# Fitting an antibody to a Vibrio DUF2635 protein

How can one antibody surface complement both charged helices and loops that mix polar groups with proline and phenylalanine rings? This site on a DUF2635 domain-containing protein from Vibrio poses that problem.

Target sequence: MSLGKKLIFLKPKKTQVPVRKPEGGFLAEGGEDVERSAYWLRRIKDGDVLQPSDEEVEAIKKARADEKAKQLEQQKKAAKAKPQTDKGE

Starting antibody Fv: VH: QVQLQQSGAELVKPGASVKLSCKASGYTFIDHRMHWVKQRPGQGLEWIGEIFPLFDIINYNQIFEGKATLTVDKSSTTAYLQLSSLTSEDSAVYYCARMKGNIYTMDYWGQGTSVTVSS VL: DIVMTQSPSSLTVTAGEKVTMTCKSSQSLFLSQYKINFLTWYQQIPGQPPKLLIYWASTRHSGVPDRFTGSGSGTDFTLTISSVQAEDLAVYYCQNLLNDPYTFGVGTKLELK

In silico complex, binder last:
Amino acid sequence: MSLGKKLIFLKPKKTQVPVRKPEGGFLAEGGEDVERSAYWLRRIKDGDVLQPSDEEVEAIKKARADEKAKQLEQQKKAAKAKPQTDKGE
Amino acid sequence: QVQLQQSGAELVKPGASVKLSCKASGYTFIDHRMHWVKQRPGQGLEWIGEIFPLFDIINYNQIFEGKATLTVDKSSTTAYLQLSSLTSEDSAVYYCARMKGNIYTMDYWGQGTSVTVSS
Amino acid sequence: DIVMTQSPSSLTVTAGEKVTMTCKSSQSLFLSQYKINFLTWYQQIPGQPPKLLIYWASTRHSGVPDRFTGSGSGTDFTLTISSVQAEDLAVYYCQNLLNDPYTFGVGTKLELK
């Protein structure tokens, strides 16, 4: 039996309406994986959050990953202006 | 860490347009709203509007509709504020500020861009 | 629009003194569903951008010294500096973050004697 609970991807149903997380702070406005818990099931039932389709979730995660990759590439370009021990790749 | 690097000072003529940029780094740009705020010399702060890049959602303060246009370039993680039909009332410092979504608060501000409208 | 009223407009104090300034909103900033006041305090040192001090009325942002305390709820909010230091010379702004437009107060200027 896994102690790592099943994750579900949720985002706030309405833009500009924050949704509180039990551990503090607010749910990411673009959505994030959260533990499938009684708290989050209640938020779904009450209409505070929604679970995007699997296709939408993958698109969001891909957009995030693509941005991270581009930022890393820009950091490498800035650093190579005077490369010293850079072994990048 | 989080940085918001704004474009340089602008000296422009009345009636012209100007496009200010805000280059973001050190965080996931598409996940956080970018806000724009105006500050006239020696005066307080005025909220212009916000853009959420992930979903292309834009909200303006009503008094800046028709004056301000917010856009983003996701590929360069840059936000833009375009000001049109410039008058002396538009002379100000313009800030971009990131809203950290998990606290719904503007936690990082750019250094500001001074716009001077003179004939 | 939610009107944010700050008082006093300026304060002149001696280093080491306790300072209190207020911010009143024309509507409650308390969202009862989450028990959070969407009121934020900023510090703006002359020539610099605003810097986040306090969010949710009373939560200090990371790196903000303990001498800064936010309090209040609903429409009445207070920022207290328990022992003012030279580096605290600035204008302090409150902001409504409950509903757009996200309006600011006009600021309280803190000066040292």

Every structure and binding outcome here is computed rather than measured. Numbering is sequential along each chain, and binder residues are marked heavy or light.

## Heavy I30Y + Y104M, light W56F

Would swapping the starting design for this variant improve our hit?

Prediction: No, a large setback. Originally, heavy Ile30 rests against target Ala63, Arg64 and Glu67, while heavy Tyr104 and light Trp56 meet target Phe26. The variant cannot be placed reliably, so the cause remains uncertain.

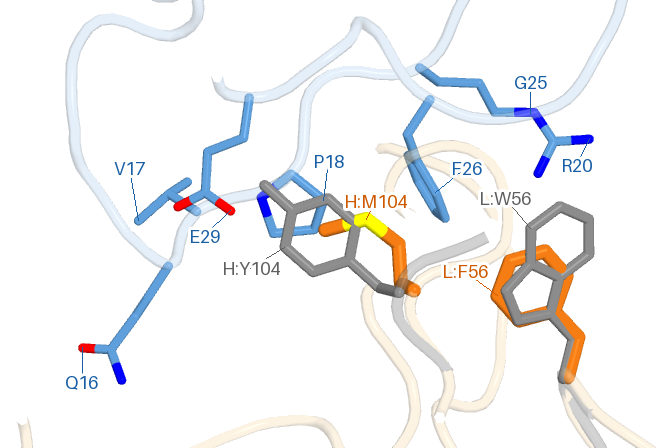
Heavy Y104M and light W56F overlaid on the earlier pose near target Pro18 and Phe26, with old side chains gray, new ones orange and target residues blue. Here and below, any dashes link polar atoms that lie close in one sampled model; some don't hold up in repeat predictions, and the text doesn't count them.

## Heavy D31I, light Y34W + Y102F

Where does this variant land relative to the running best?

Prediction: Far below it. No dependable pose emerges. Isoleucine cannot reproduce heavy Asp31's salt bridge to target Arg64, and tryptophan lacks the hydroxyl of light Tyr34, which hydrogen-bonds to target Pro18's backbone. Either could matter, as could altering light Tyr102 beside target Gln16.

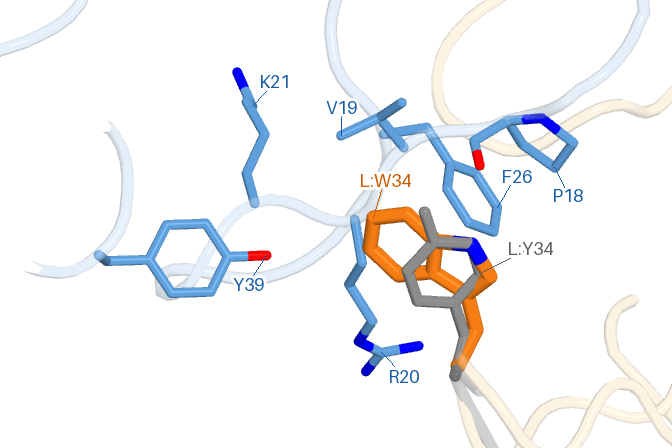
Light Y34W overlaid on the earlier pose near target Pro18, Val19 and Arg20.

## Heavy R33T + I103L

Does R33T + I103L impair predicted binding?

Prediction: Yes, severely. Heavy Arg33 forms a salt bridge with target Glu29, whereas heavy Ile103 only grazes target Phe26. Losing the charge pair is the likelier cause, though the new arrangement is unresolved.

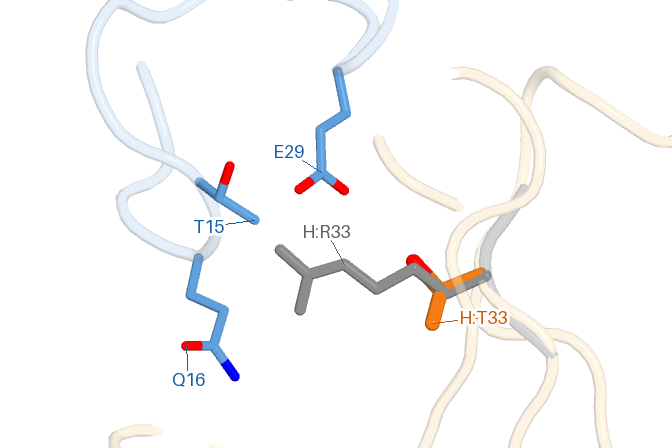
Heavy R33T overlaid on the earlier pose near target Glu29.

## Heavy I30T + F55Y, light Q33H

Are these mutations expected to harm binding?

Prediction: Yes, greatly. Heavy Ile30 lies along the target helix, and heavy Phe55 against target Lys11, Gly30 and Ile60. Hydroxyls may be costly to bury there, but without a trustworthy pose this is conjecture.

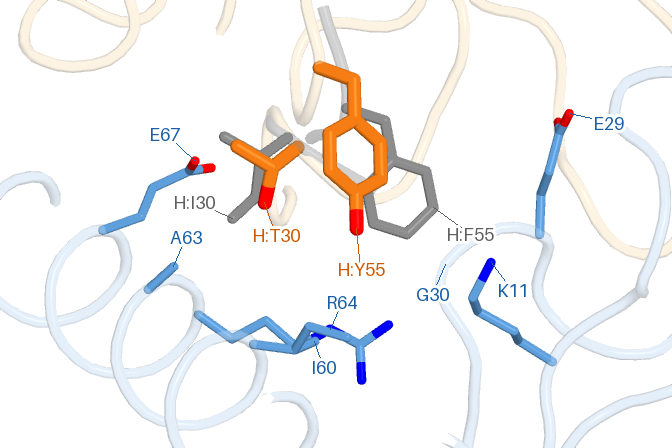
Heavy F55Y and I30T overlaid on the earlier pose near target Lys11, Ile60 and Arg64.

## Heavy T28I + N102D, light F38L

Would adopting this variant improve our hit?

Prediction: Yes, an improvement. Heavy Thr28 only brushes the target helix, while the larger, nonpolar isoleucine lies against target Lys68. Heavy Asp102 gains a backbone-to-backbone hydrogen bond with target Phe26, suggesting a shift in loop shape.

Light Leu38 gives up most of phenylalanine's contact with target Pro18 and Phe26, and light Tyr34 moves its hydrogen bond from the backbone of target Pro18 to that of Arg20. All three mutations carry forward and share the credit.

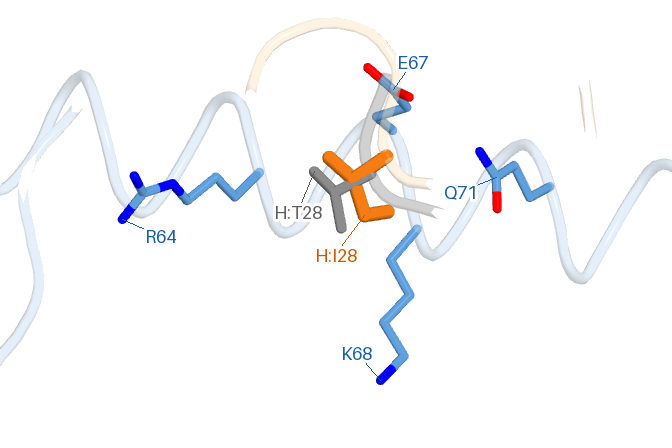
Heavy T28I near target Glu67 and Lys68.

## Heavy D31A + F52K

Where does D31A + F52K stand against the running best?

Prediction: Far below it. Alanine cannot pair with target Arg64, and lysine replaces a flat ring lying on target Glu29 and Gly30. Both are plausible costs, although the complex is too uncertain to inspect.

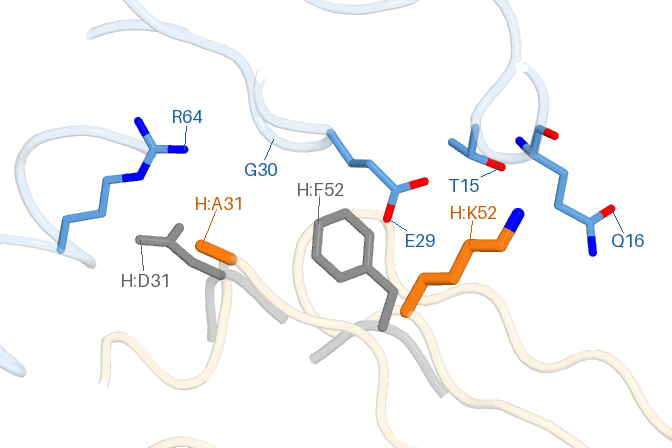
Heavy F52K and D31A overlaid on the earlier pose near target Glu29, Gly30 and Arg64.

## Heavy I28L + L54F + Y104I

Does this combination impair modelled binding?

Prediction: Yes, severely. Heavy Leu28 touches more of the target helix, but heavy Phe54 loses target Gly30. Heavy Ile104 still meets target Pro18 and Phe26 but drops tyrosine's hydrogen bond to target Gln16's backbone. Heavy Asp31 and Phe55 also lose packing, so the scattered losses apparently outweigh the gains.

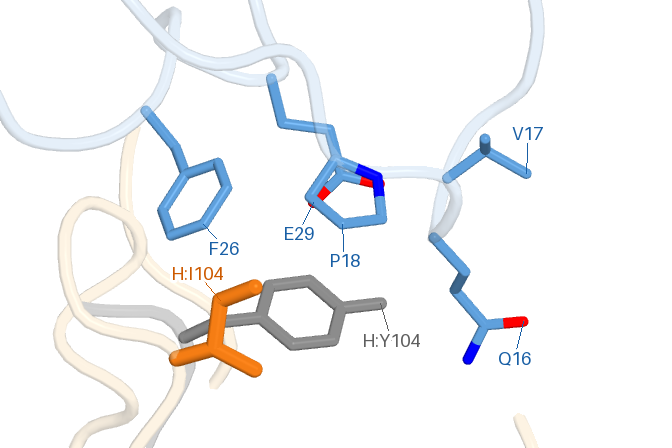
Heavy Y104I near target Gln16, Pro18 and Phe26.

## Heavy I28T, light Q33H + Y34K

Is this set expected to harm binding?

Prediction: Yes, greatly. Reverting to heavy Thr28 surrenders the contact with target Lys68, and light His33 finds no lasting partner. Light Lys34 leans on target Pro18 instead of Val19 and Arg20, perhaps a poor substitute for a broad ring. Heavy Glu50 also loses its hydrogen bond to target Gln16.

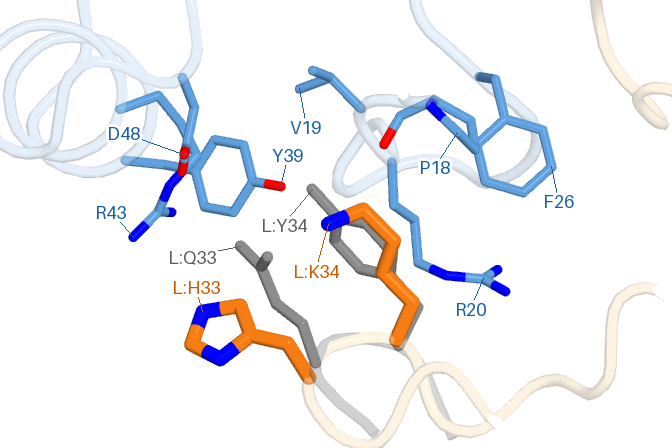
Light Y34K and Q33H near target Pro18, Arg20 and Asp48.

## Heavy R33S + D102E, light D100T

Would swapping the running best for this variant help?

Prediction: No, a large setback. Serine cannot replace heavy Arg33's salt bridge to target Glu29. The other mutations put hydrogen bonds to target Phe26 and Gln16 at risk, but no credible pose shows whether they survive.

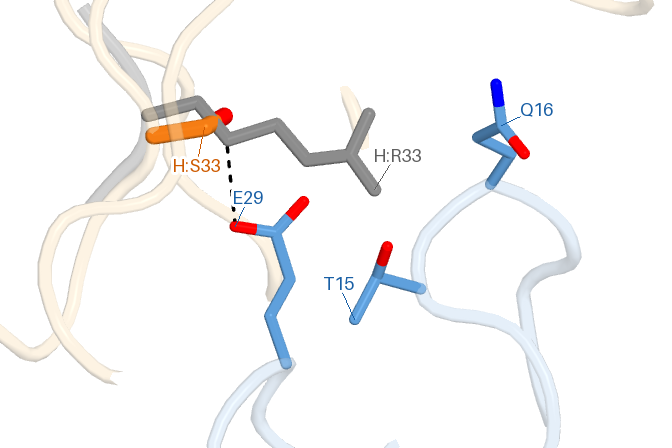
Heavy R33S near target Thr15, Gln16 and Glu29.

## Heavy R33H + L54Q

Where does R33H + L54Q land relative to the running best?

Prediction: Far below it. Its placement is uncertain. Histidine, shorter than arginine and mostly neutral, probably serves target Glu29 poorly, while glutamine adds polarity where heavy Leu54 meets target Gly30 and Ile60.

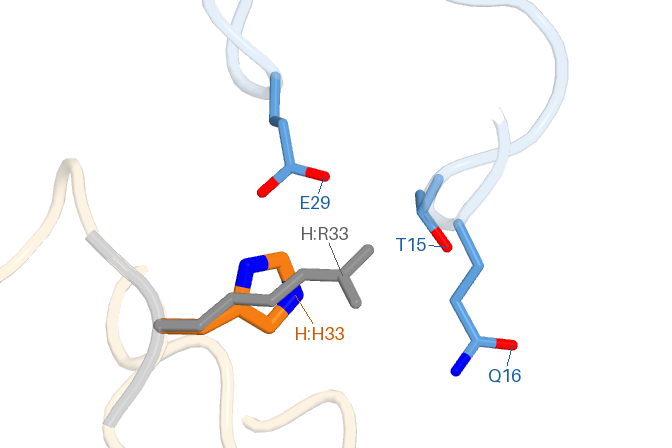
Heavy R33H overlaid on the earlier pose near target Thr15 and Glu29.

## Heavy G101S, light Q33K

Does this pair impair predicted binding?

Prediction: No, it improves it. Both original residues only skim the target. Heavy Ser101 now hydrogen-bonds to target Glu29's backbone, and positively charged light Lys33 forms a salt bridge with target Asp48. Heavy Arg33 also gains a hydrogen bond to target Thr15. Either mutation may be responsible, and both are kept.

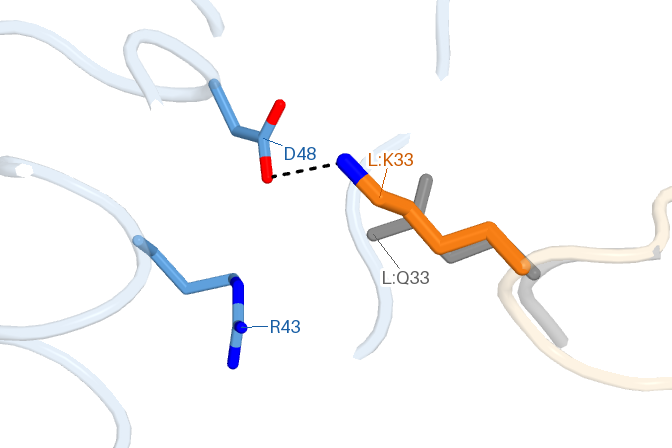
Light Q33K near target Arg43 and Asp48.

## Heavy F29E, light Y34K + Y102N

Are these mutations expected to harm binding?

Prediction: Yes, greatly. Heavy Phe29 bonds through its backbone to target Glu67, light Tyr34 covers target Val19 and Arg20, and light Tyr102 hydrogen-bonds to target Gln16. Removing three rings may disturb both contacts and loop shape, but no reliable structure confirms this.

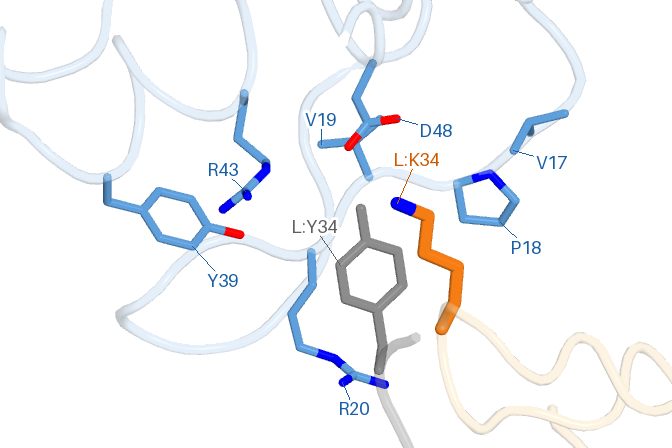
Light Y34K near target Val19 and Arg20.

## Heavy S101T, light Y102S

Would this variant improve on the running best?

Prediction: No, a large setback. Heavy Thr101 loses the hydrogen bond to target Glu29's backbone, perhaps because its methyl group misaligns the hydroxyl. Light Ser102 loses the bond to target Gln16, presumably for lack of reach. Keeping a hydroxyl does not guarantee keeping its partner.

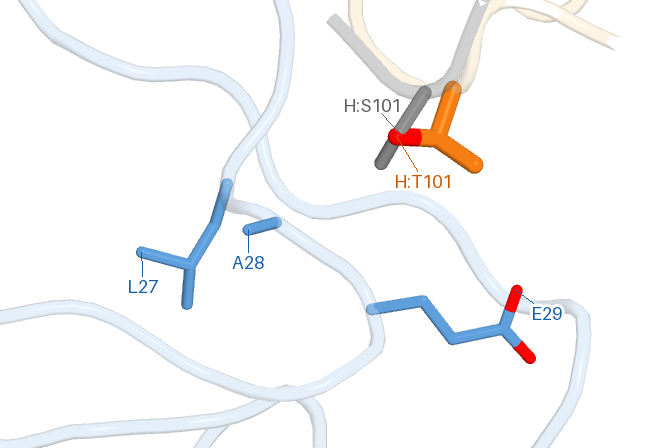
Heavy S101T near target Ala28 and Glu29.

## Heavy D102N, light K33R + L38D

Where does this variant stand against the running best?

Prediction: Below it. Heavy Asn102 retains the backbone bond to target Phe26, so that bond does not require aspartate. Light Arg33 still pairs with target Asp48 but sits near positively charged target Arg43. Light Asp38 makes no lasting contact, and light Ile36 loses target Phe26. A charge beside this nonpolar patch may be unfavorable.

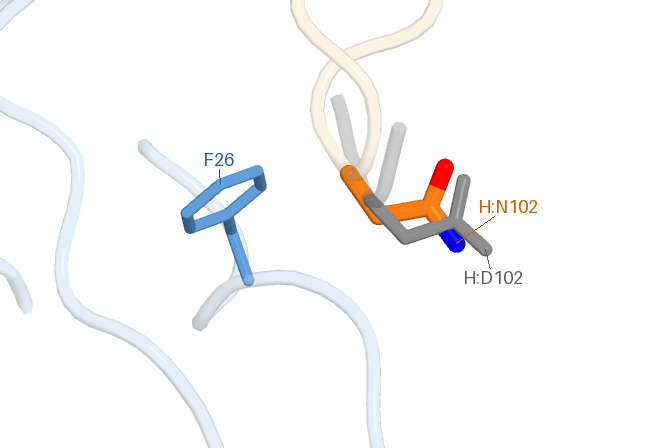
Heavy D102N near target Phe26.

## Heavy D56G + I103T, light F30L

Does this combination impair modelled binding?

Prediction: No, it improves it. The mutated residues' own contacts do not explain why: before and after, heavy 56 and light 30 lack stable target partners, and heavy 103 only grazes target Phe26. Light Leu31 newly meets target Phe26 and light Ile36 reaches target Arg20, suggesting an indirect loop adjustment. All three mutations are kept.

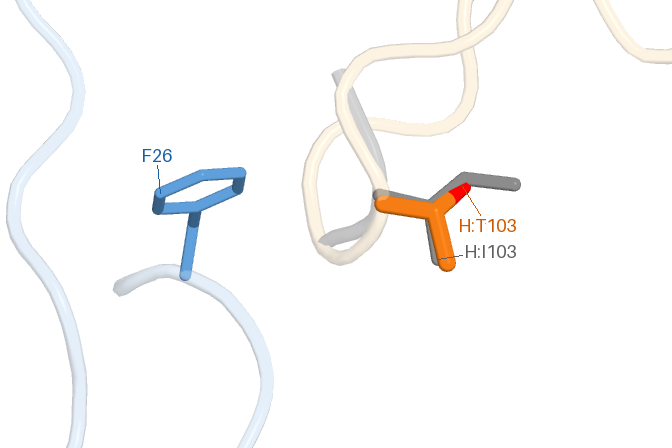
Heavy I103T near target Phe26.

## Heavy F29H + D31Q, light K33Y

Is this set expected to harm binding?

Prediction: Yes, greatly. Neutral replacements for heavy Asp31 and light Lys33 cannot sustain the salt bridges to target Arg64 and Asp48, and heavy His29 might unsettle the backbone bond to target Glu67. The new geometry is too uncertain to assign blame.

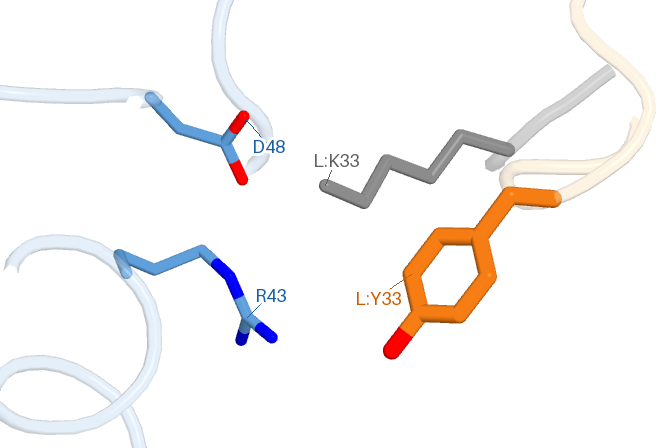
Light K33Y overlaid on the earlier pose near target Arg43 and Asp48.

## What this target wants

The overall best carries heavy T28I + D56G + G101S + N102D + I103T and light F30L + Q33K + F38L. It is predicted to bind far better than the start, with a confidently modelled interface.

Final sequence: VH: QVQLQQSGAELVKPGASVKLSCKASGYIFIDHRMHWVKQRPGQGLEWIGEIFPLFGIINYNQIFEGKATLTVDKSSTTAYLQLSSLTSEDSAVYYCARMKSDTYTMDYWGQGTSVTVSS VL: DIVMTQSPSSLTVTAGEKVTMTCKSSQSLLLSKYKINLLTWYQQIPGQPPKLLIYWASTRHSGVPDRFTGSGSGTDFTLTISSVQAEDLAVYYCQNLLNDPYTFGVGTKLELK

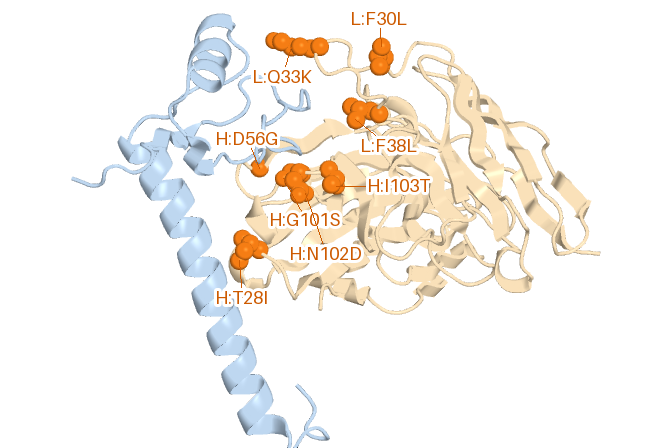
The final complex, with the target pale blue, the binder pale orange and side chains that differ from the start as orange spheres.

The predictions favor complementary charges: heavy Asp31 for target Arg64, heavy Arg33 for target Glu29, and light Lys33 for target Asp48, despite nearby target Arg43. They favor nonpolar heavy Ile28 and Ile30 along the target helix, and heavy Phe52, Leu54 and Phe55 around target Gly30.

Target Pro18, Val19, Arg20 and Phe26 suit aromatic or aliphatic cover from heavy Tyr104 and light Leu31, Tyr34, Ile36 and Trp56. Target Gln16 takes hydrogen bonds from heavy Glu50 and Tyr104 and light Asp100 and Tyr102.

No mutation appears alone, so individual roles are inferred. The predictions argue against neutralizing the salt bridges, replacing hydrogen-bonding tyrosines or adding polarity to nonpolar contacts, and they favor seeking gains mostly at lightly engaged neighboring positions.